The target is an antibiotic biosynthesis monooxygenase family protein from Actinomycetes.

Target sequence: MITLDGFDGALPLPAQLDALDIDQLGGAVTVVNVFVAPEGKKEEVVAAWTLDAKIMQAQQGYVRAQLYSAPGDSPVLVNVAVWESAAALATAINNIEFRQTLARYPDGTISHPQMVQPVAIPGVCGT

Starting antibody Fv, with heavy (HC) and light (LC) chains each numbered sequentially: VH: EVQLVESGGGLIQPGGSLRLSCAASGLTFSNYGLSWVRQAPGKGLEWVSVLYGSTYSKYAGSVKGRFTISRDNSKNTLYLQMNSLRAEDTAVYYCARSGYTYYFDVWGQGTTVTVSS VL: DIQMTQSPSSLSASVGDRVTITCRASQSVNQGVNWYQQKPGKAPKLLIYANNLLESGVPSRFSGSGSGTDFTLTISSLQPEDFATYYCQQDIILIPPTFGPGTKVDIK

Here is the predicted structure of the unmutated complex.
């Protein structure tokens, strides 16, 4: 069973969407999801993520995703996924097949998802 | 194990106020959501309110503007402040933890609120 | 909001019987439903989430199925501890969660 846990002051992804007026939120959204695998189970987390990514690839408004692995013995994986809109993301996480993949993660897996959008800082990023 | 223990129920007259408490304990504490779910006598279950972390709350339309959910982090306790109580607020009030979405995987034993003249 | 209904409202059955309880949503519930068991004087207990996934510690005689607006809880061989009231519940994101009115399963 995966534990979906927020950082201090953060919301789980469904609550992040629920807290917004997603019809007024313009533009693409990015989900950054930090996983902490249980001891010795990092490859099982990759396998479970692969199943959920295949489901998400088929959803309306999916753009792309990349899974990153922390090098060495670290249990950390980071997923960065882009969606055309918050509404598309909300529909995708309401998909029954996706919800069922959460049970395939090894017991003790922790996930810290955060929806973000680019910040444009002239001369630095996002311009 | 997460354990939830409710308290603060009682008999109150219409228009009165009451504060319910839910003490949380266990090895793992999820901040996905702590909810209040109520059950009127002989009736089904009705979701009342949720608090995510310390900053986001949501209410059922039937209680919005009258009830306030909050948390004291130092006591690991969830509260429901109930104002302008009505007869239809009579119920057993459960504290419940939400999973990924609003499925409730841990429940307290409930505390009874009776609103009558 | 999405209204949930259940059928039957009550039933009588014997130990060993196969029991089927249905749940209907007023609109399509693409993400499936959750199921709870409640015994008199006790809090509800989650049985099934995400339509057909068993909560930890729930016996395999419980199963869920269905899609769209129609969902089913099945108990393949009723045991003495299964006499209780059963509730279905939708949890679509962005919509307040709602429960069915319950189905009482009594000993015959």
């Amino acid at each position: 069973m995966i534990t979906l846990d927020g950082f201090d002051g953060a919301l789980p992804l469904p609550a992040q969407l629920d807290a917004l007026d997603i019809d007024q939120l313009g533009g693409a959204v990015t989900v950054v999801n930090v996983f902490v695998a249980p001891e010795g189970k990092k490859e099982e987390v990759v396998a479970a993520w692969t199943l959920d990514a295949k489901i998400m690839q088929a959803q309306q408004g999916y753009v792309r995703a990349q899974l990153y692995s922390a090098p060495g013995d670290s249990p950390v994986l980071v997923n960065v996924a882009v969606w055309e809109s918050a509404a598309a993301l909300a529909t995708a996480i309401n998909n029954i097949e996706f919800r069922q993949t959460l049970a395939r993660y090894p017991d003790g897996t922790i996930s810290h998802p955060q929806m973000v959008q680019p910040v444009a800082i002239p001369g630095v990023c996002g311009t | 194990e997460v354990q939830l223990v409710e308290s603060g129920g009682g008999l109150i007259q219409p228009g009165g106020s009451l504060r319910l408490s839910c003490a949380a304990s266990g090895l793992t504490f999820s901040n996905y959501g702590l909810s209040w779910v109520r059950q009127a006598p002989g009736k089904g279950l009705e979701w009342v309110s949720v608090l995510y972390g310390s900053t986001y709350s949501k209410y059922a339309g039937s209680v919005k503007g009258r009830f306030t959910i909050s948390r004291d982090n130092s006591k690991n306790t969830l509260y429901l402040q109930m104002n302008s109580l009505r007869a239809e607020d009579t119920a057993v009030y459960y504290c419940a933890r939400s999973g990924y979405t609003y499925y409730f995987d841990v429940w307290g034993q409930g505390t009874t609120v009776t609103v009558s003249s | 909001d999405i209204q949930m209904t259940q059928s039957p409202s009550s039933l009588s059955a014997s130990v060993g019987d196969r029991v089927t309880i249905t749940c209907r949503a007023s609109q399509s519930v693409n993400q499936g439903v959750n199921w709870y068991q409640q015994k008199p004087g006790k809090a509800p207990k989650l049985l099934i989430y995400a339509n057909n996934l068993l909560e930890s510690g729930v016996p395999s005689r419980f199963s869920g199925s269905g899609s769209g607006t129609d969902f089913t809880l099945t108990i393949s061989s009723l045991q003495p501890e299964d006499f209780a009231t059963y509730y279905c519940q939708q949890d679509i994101i962005l919509i307040p969660p709602t429960f069915g009115p319950g189905t009482k399963v009594d000993i015959k």

All structures and binding effects here are computational predictions, not experimental measurements.

## Trial 1

HC Tyr56 contacts target Leu11, Asp18 and Ala19, hydrogen-bonding to Asp18. LC Asn30 grazes target Asn94 and Ile96, and LC Gln31 meets target Asn94 and Arg99. Are HC Y56F, LC N30H and LC Q31W bad news for binding?

They are predicted to be neither good nor bad, so the starting design remains the parent sequence, the best so far. Phe56 loses the hydrogen bond but reaches target Ala15, perhaps compensating. His30 and Trp31 only skim the target.

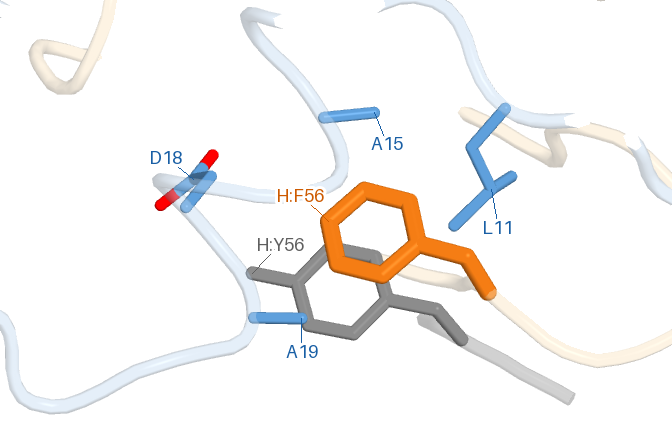
HC Y56F near target Leu11, Ala15, Asp18 and Ala19, with the old side chain gray, the new one orange and target residues blue. Dashes in these pictures mark polar contacts in a single prediction; the discussion ignores those that don't recur across predictions.

## Trial 2

HC Tyr100 lies against target Leu4, Pro14, Phe98 and Leu102, LC Ile92 brushes target Asn94 and Arg99, and HC Tyr56 bonds to target Asp18. What do HC Y56S, HC Y100N and LC I92V do to the interaction?

Nothing notable is predicted, and the parent sequence stays. Ser56 and Val92 make little contact, and Asn100 meets target Thr3. The binder shifts, and new hydrogen bonds from LC Asn30 and Gln31 may offset the lost aromatic packing.

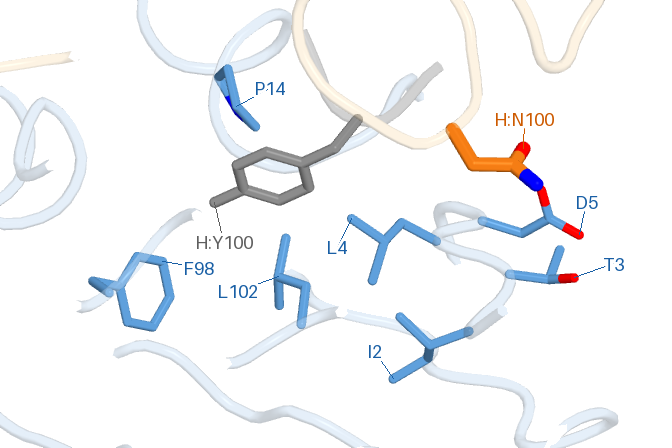
HC Y100N with target residues including Thr3, Leu4, Pro14, Phe98 and Leu102.

## Trial 3

LC Asn51, in CDR-L2, lightly touches target Ile96 and Gln100. Does LC N51L disrupt association?

No, predicted association is greatly promoted, and this becomes the parent sequence. Leu51 settles against target Ile96, while LC Gln31 moves from target Arg99 to Ile96. Covering that hydrophobic side chain probably suits leucine better than polar asparagine.

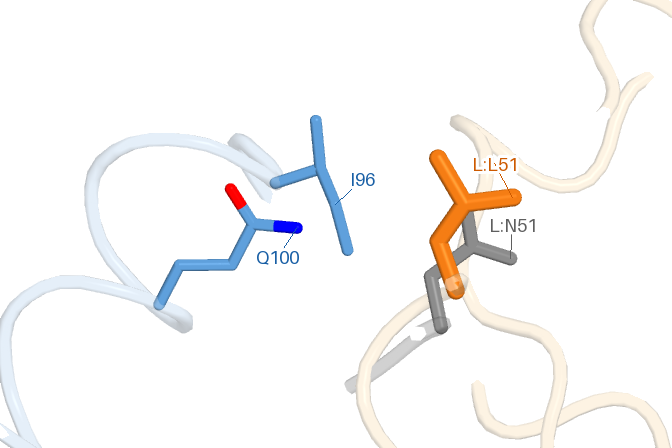
LC N51L beside target Ile96 and Gln100.

## Trial 4

HC Tyr103 has no lasting target contact, and LC Asn30 skims target Asn94 and Ile96. Are HC Y103L and LC N30L deleterious to binding?

No, they are predicted to be neutral and are not kept. Leu103 stays clear of the target. Leu30 rests against target Asn94, whose polar side chain may offer leucine little.

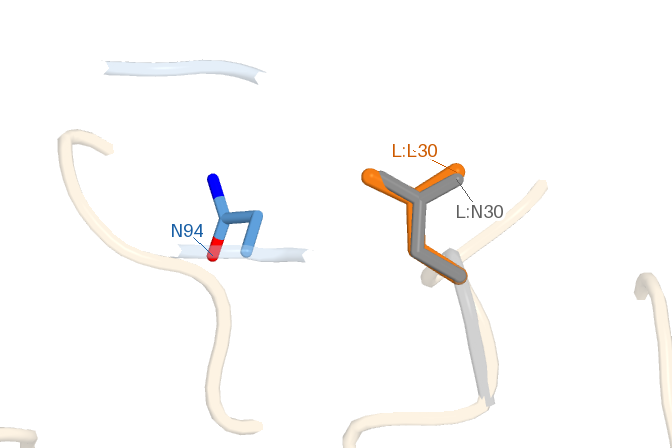
LC N30L beside target Asn94.

## Trial 5

HC Tyr56 covers target Leu11, Ala15, Asp18 and Ala19. It hydrogen-bonds to Asp18, with which HC Lys58 forms a salt bridge. How should the HC Y56I, HC K58E variant rank against the parent sequence?

Far below it in predicted binding, so it is dropped. No reliable binding arrangement emerges. Glutamate probably repels target Asp18 where lysine attracted it, though losing the tyrosine may contribute.

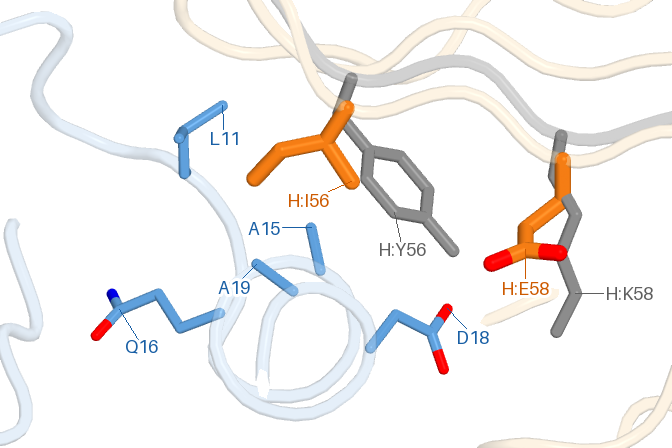
HC Y56I and K58E with target Leu11, Ala15, Gln16, Asp18 and Ala19.

## Trial 6

LC Gly32 grazes target Ile96 and Arg99. LC Ile93 contacts target Pro14, Ile93 and Asn94, its backbone hydrogen-bonding to Asn94. Do LC G32L and LC I93V improve or worsen binding?

They improve predicted binding and join the parent sequence. Leu32 fits against target Asn94, Ile96 and Arg99, and Val93 keeps the backbone bond. LC Asn30 now bonds to the backbone of target Asn94, and LC Ile92 leans on that residue. Leucine plausibly fills space that glycine left empty, but neither change is tested alone.

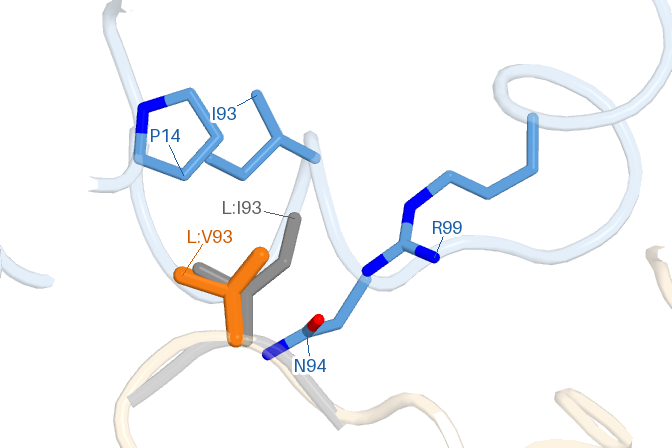
LC I93V with target Pro14, Ile93, Asn94 and Arg99.

## Trial 7

HC Ser30, in CDR-H1, just reaches target Asp5. Is HC S30I bad news for binding?

It is predicted to be neither good nor bad, and is not kept. Ile30 finds no lasting contact, suggesting that this position is peripheral.

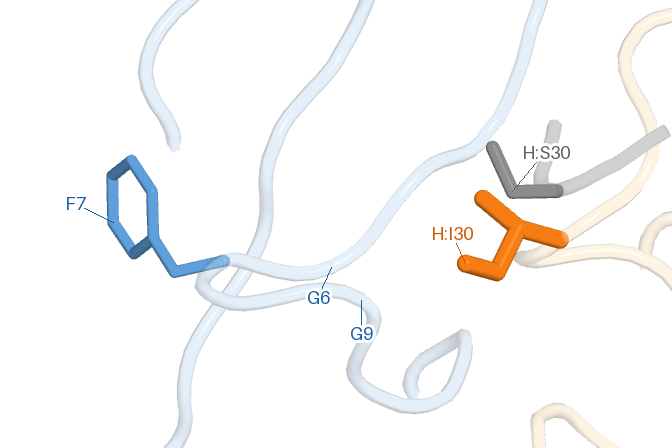
HC S30I with target Gly6, Phe7 and Gly9.

## Trial 8

HC Tyr32 brushes target Thr3, HC Thr101 rests against target Arg99, and HC Tyr103 grazes target Met1. What do HC Y32N, T101N and Y103Q do to the interaction?

They are predicted to tighten it, and all enter the parent sequence. Asn32 skims target Asp5, Asn101 meets target Pro14, and Gln103 has no regular partner. HC Tyr56 releases target Ala15 but bonds to the Asp18 backbone, while HC Tyr100 trades target Phe98 for Arg99. The heavy chain may sit better overall, though no single change can be credited.

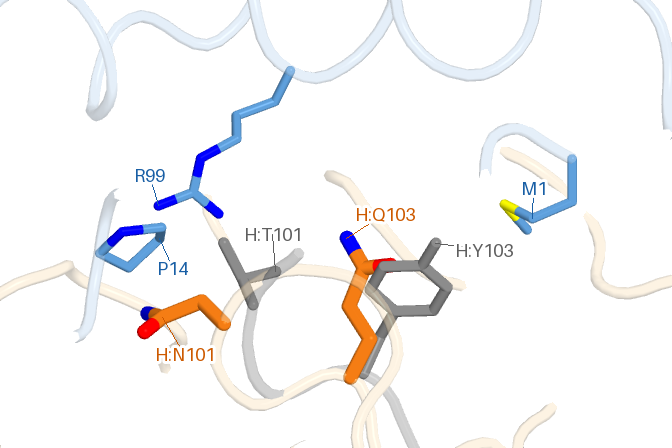
HC T101N and Y103Q with target Met1, Pro14 and Arg99.

## Trial 9

HC Asn101 touches target Pro14, and LC Leu51 now only brushes target Ile96 and Gln100. Do HC N101S and LC L51I disrupt association?

Yes, predicted association is severely disrupted, and both are discarded. Ser101 hydrogen-bonds to target Arg99, and Ile51 contacts target Ile96. However, HC Tyr56 and LC Asn30 lose their bonds to the target backbone, and LC Gln31 leaves Ile96. These wider losses may outweigh the local gains.

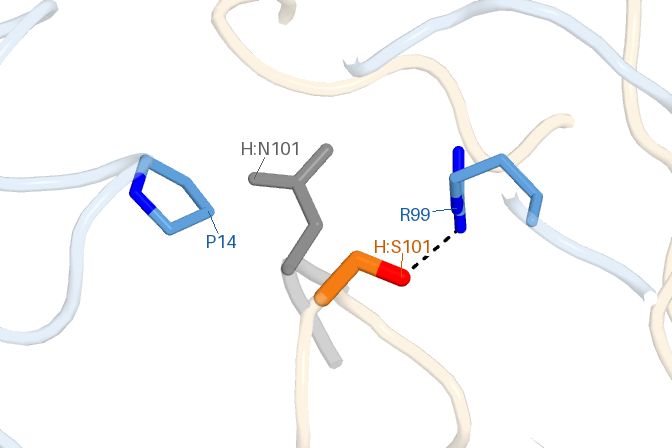
HC N101S with target Pro14 and Arg99.

## Trial 10

HC Tyr100 nestles among target Leu4, Pro14, Arg99 and Leu102, and LC Ile92 contacts target Asn94. Are HC Y100R and LC I92S deleterious to binding?

Yes, they are predicted to be highly deleterious and are dropped. Arg100 retains only target Leu4 and Leu102, Ser92 makes faint contact, and LC Asn30 loses its bond to target Asn94. A positive charge probably suits this hydrophobic patch near target Arg99 poorly, although the serine may share the blame.

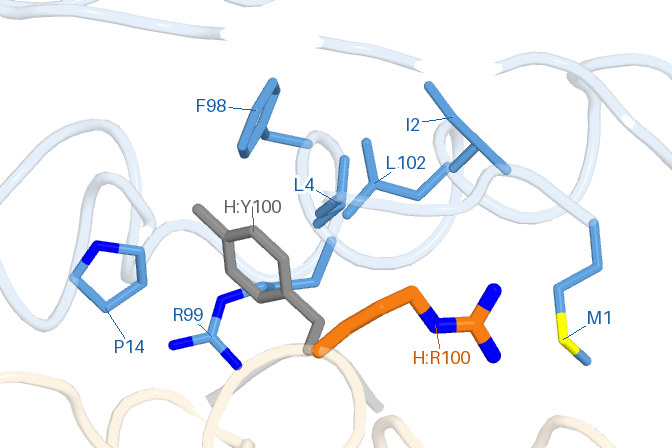
HC Y100R with target residues including Leu4, Pro14, Arg99 and Leu102.

## Trial 11

LC Leu32 sits against target Asn94, Ile96 and Arg99. How should LC L32F rank against the parent sequence?

Below it in predicted binding, so leucine stays. Phe32 adds target Asn95, and target Arg99 finds new partners but loses its salt bridge and hydrogen bond with LC Asp91. The bulky ring probably displaces the arginine.

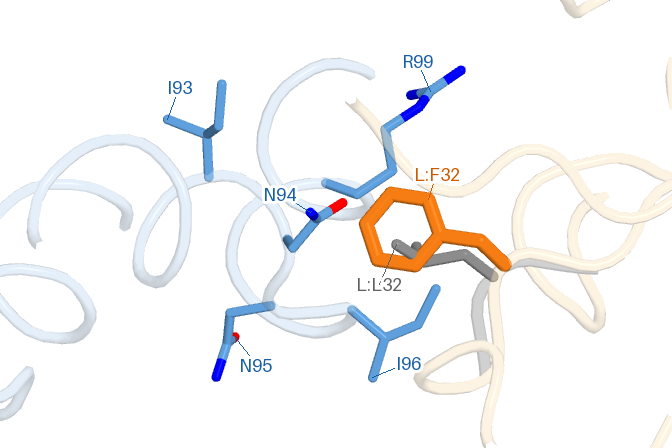
LC L32F with target Ile93, Asn94, Asn95, Ile96 and Arg99.

## Trial 12

LC Leu53 lies against target Gln100, and LC Leu32 against target Asn94, Ile96 and Arg99. Do LC L32H and L53K improve or worsen binding?

They greatly worsen predicted binding and are discarded. Lys53 still meets Gln100, and His32 adds hydrogen bonds to Arg99 and the Asn94 backbone. Yet HC Tyr56 and LC Asn30 lose their bonds to the target backbone, and HC Asn101 leaves target Pro14. A ring at position 32 may again fit poorly, but the lysine could also be responsible.

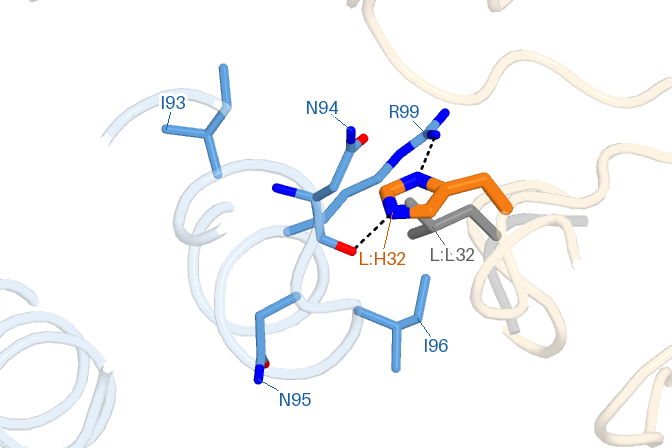
LC L32H with target Ile93, Asn94, Asn95, Ile96 and Arg99.

## Trial 13

HC Tyr100, in CDR-H3, contacts target Leu4, Pro14, Arg99 and Leu102. Is HC Y100F bad news for binding?

No real difference is predicted, and tyrosine stays. Phe100 exchanges target Leu4 for Ile93 and keeps the other contacts, so the hydroxyl appears dispensable.

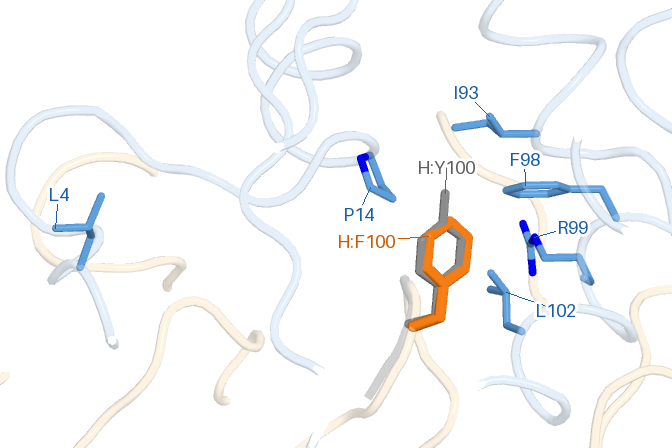
HC Y100F with target Leu4, Pro14, Ile93, Phe98, Arg99 and Leu102.

## Trial 14

LC Tyr49, a framework residue, grazes target Met1 and Ala103. What does LC Y49G do to the interaction?

The interaction is predicted to hold, and the parent sequence stays. Gly49 makes no lasting contact, while HC Tyr100 regains target Phe98. The glancing contacts of Tyr49 probably contribute little.

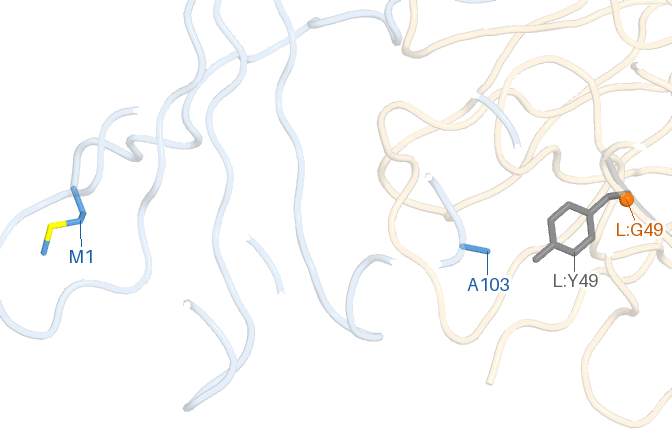
LC Y49G with target Met1 and Ala103.

## Trial 15

LC Leu32, in CDR-L1, touches target Asn94, Ile96 and Arg99. Does LC L32I disrupt association?

No, predicted association is essentially unaffected, and leucine stays. Ile32 keeps Asn94 and Arg99 but loses Ile96. Similar size and hydrophobicity may suffice, though the contacts do not explain why losses elsewhere, including the bond from HC Tyr56 to the target Asp18 backbone, cost so little.

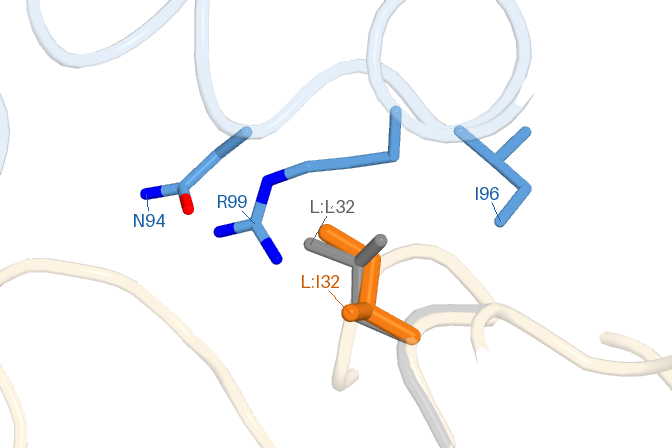
LC L32I with target Asn94, Ile96 and Arg99.

## What the target wants from a binder

The best design comes from trial 8 and carries HC Y32N, T101N and Y103Q with LC G32L, N51L and I93V. It is predicted to bind far better than the starting design.

Final sequence: VH: EVQLVESGGGLIQPGGSLRLSCAASGLTFSNNGLSWVRQAPGKGLEWVSVLYGSTYSKYAGSVKGRFTISRDNSKNTLYLQMNSLRAEDTAVYYCARSGYNYQFDVWGQGTTVTVSS VL: DIQMTQSPSSLSASVGDRVTITCRASQSVNQLVNWYQQKPGKAPKLLIYALNLLESGVPSRFSGSGSGTDFTLTISSLQPEDFATYYCQQDIVLIPPTFGPGTKVDIK

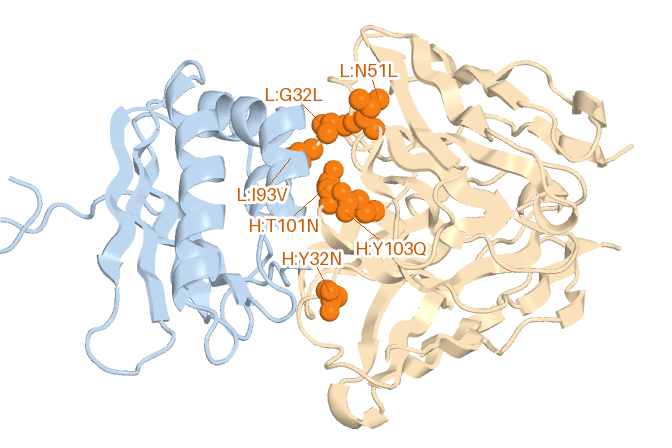
The final complex, with the target pale blue, the binder pale orange and side chains that differ from the start as orange spheres.

The predictions favor aliphatic side chains along the target helix bearing Asn94, Ile96 and Arg99: leucine at LC 51, the clearest single gain, and leucine or isoleucine at LC 32. LC Asp91 supplies a negative charge for target Arg99, while LC Asn30 and the LC Val93 backbone hydrogen-bond to target Asn94.

Around target Asp18, they favor positive HC Lys58 beside an aromatic HC 56, with LC Leu94 covering target Leu17 and Ile22. Tyrosine or phenylalanine at HC 100 suits the hydrophobic patch around target Pro14 and Leu102. HC 30 and LC 49 appear tolerant.

The predictions disfavor rings at LC 32. On the weaker evidence of paired changes, they also disfavor a negative charge at HC 58, a positive one at HC 100, and HC Ser101 with LC Ile51. A new hydrogen bond is no guarantee of better predicted binding when established contacts are lost.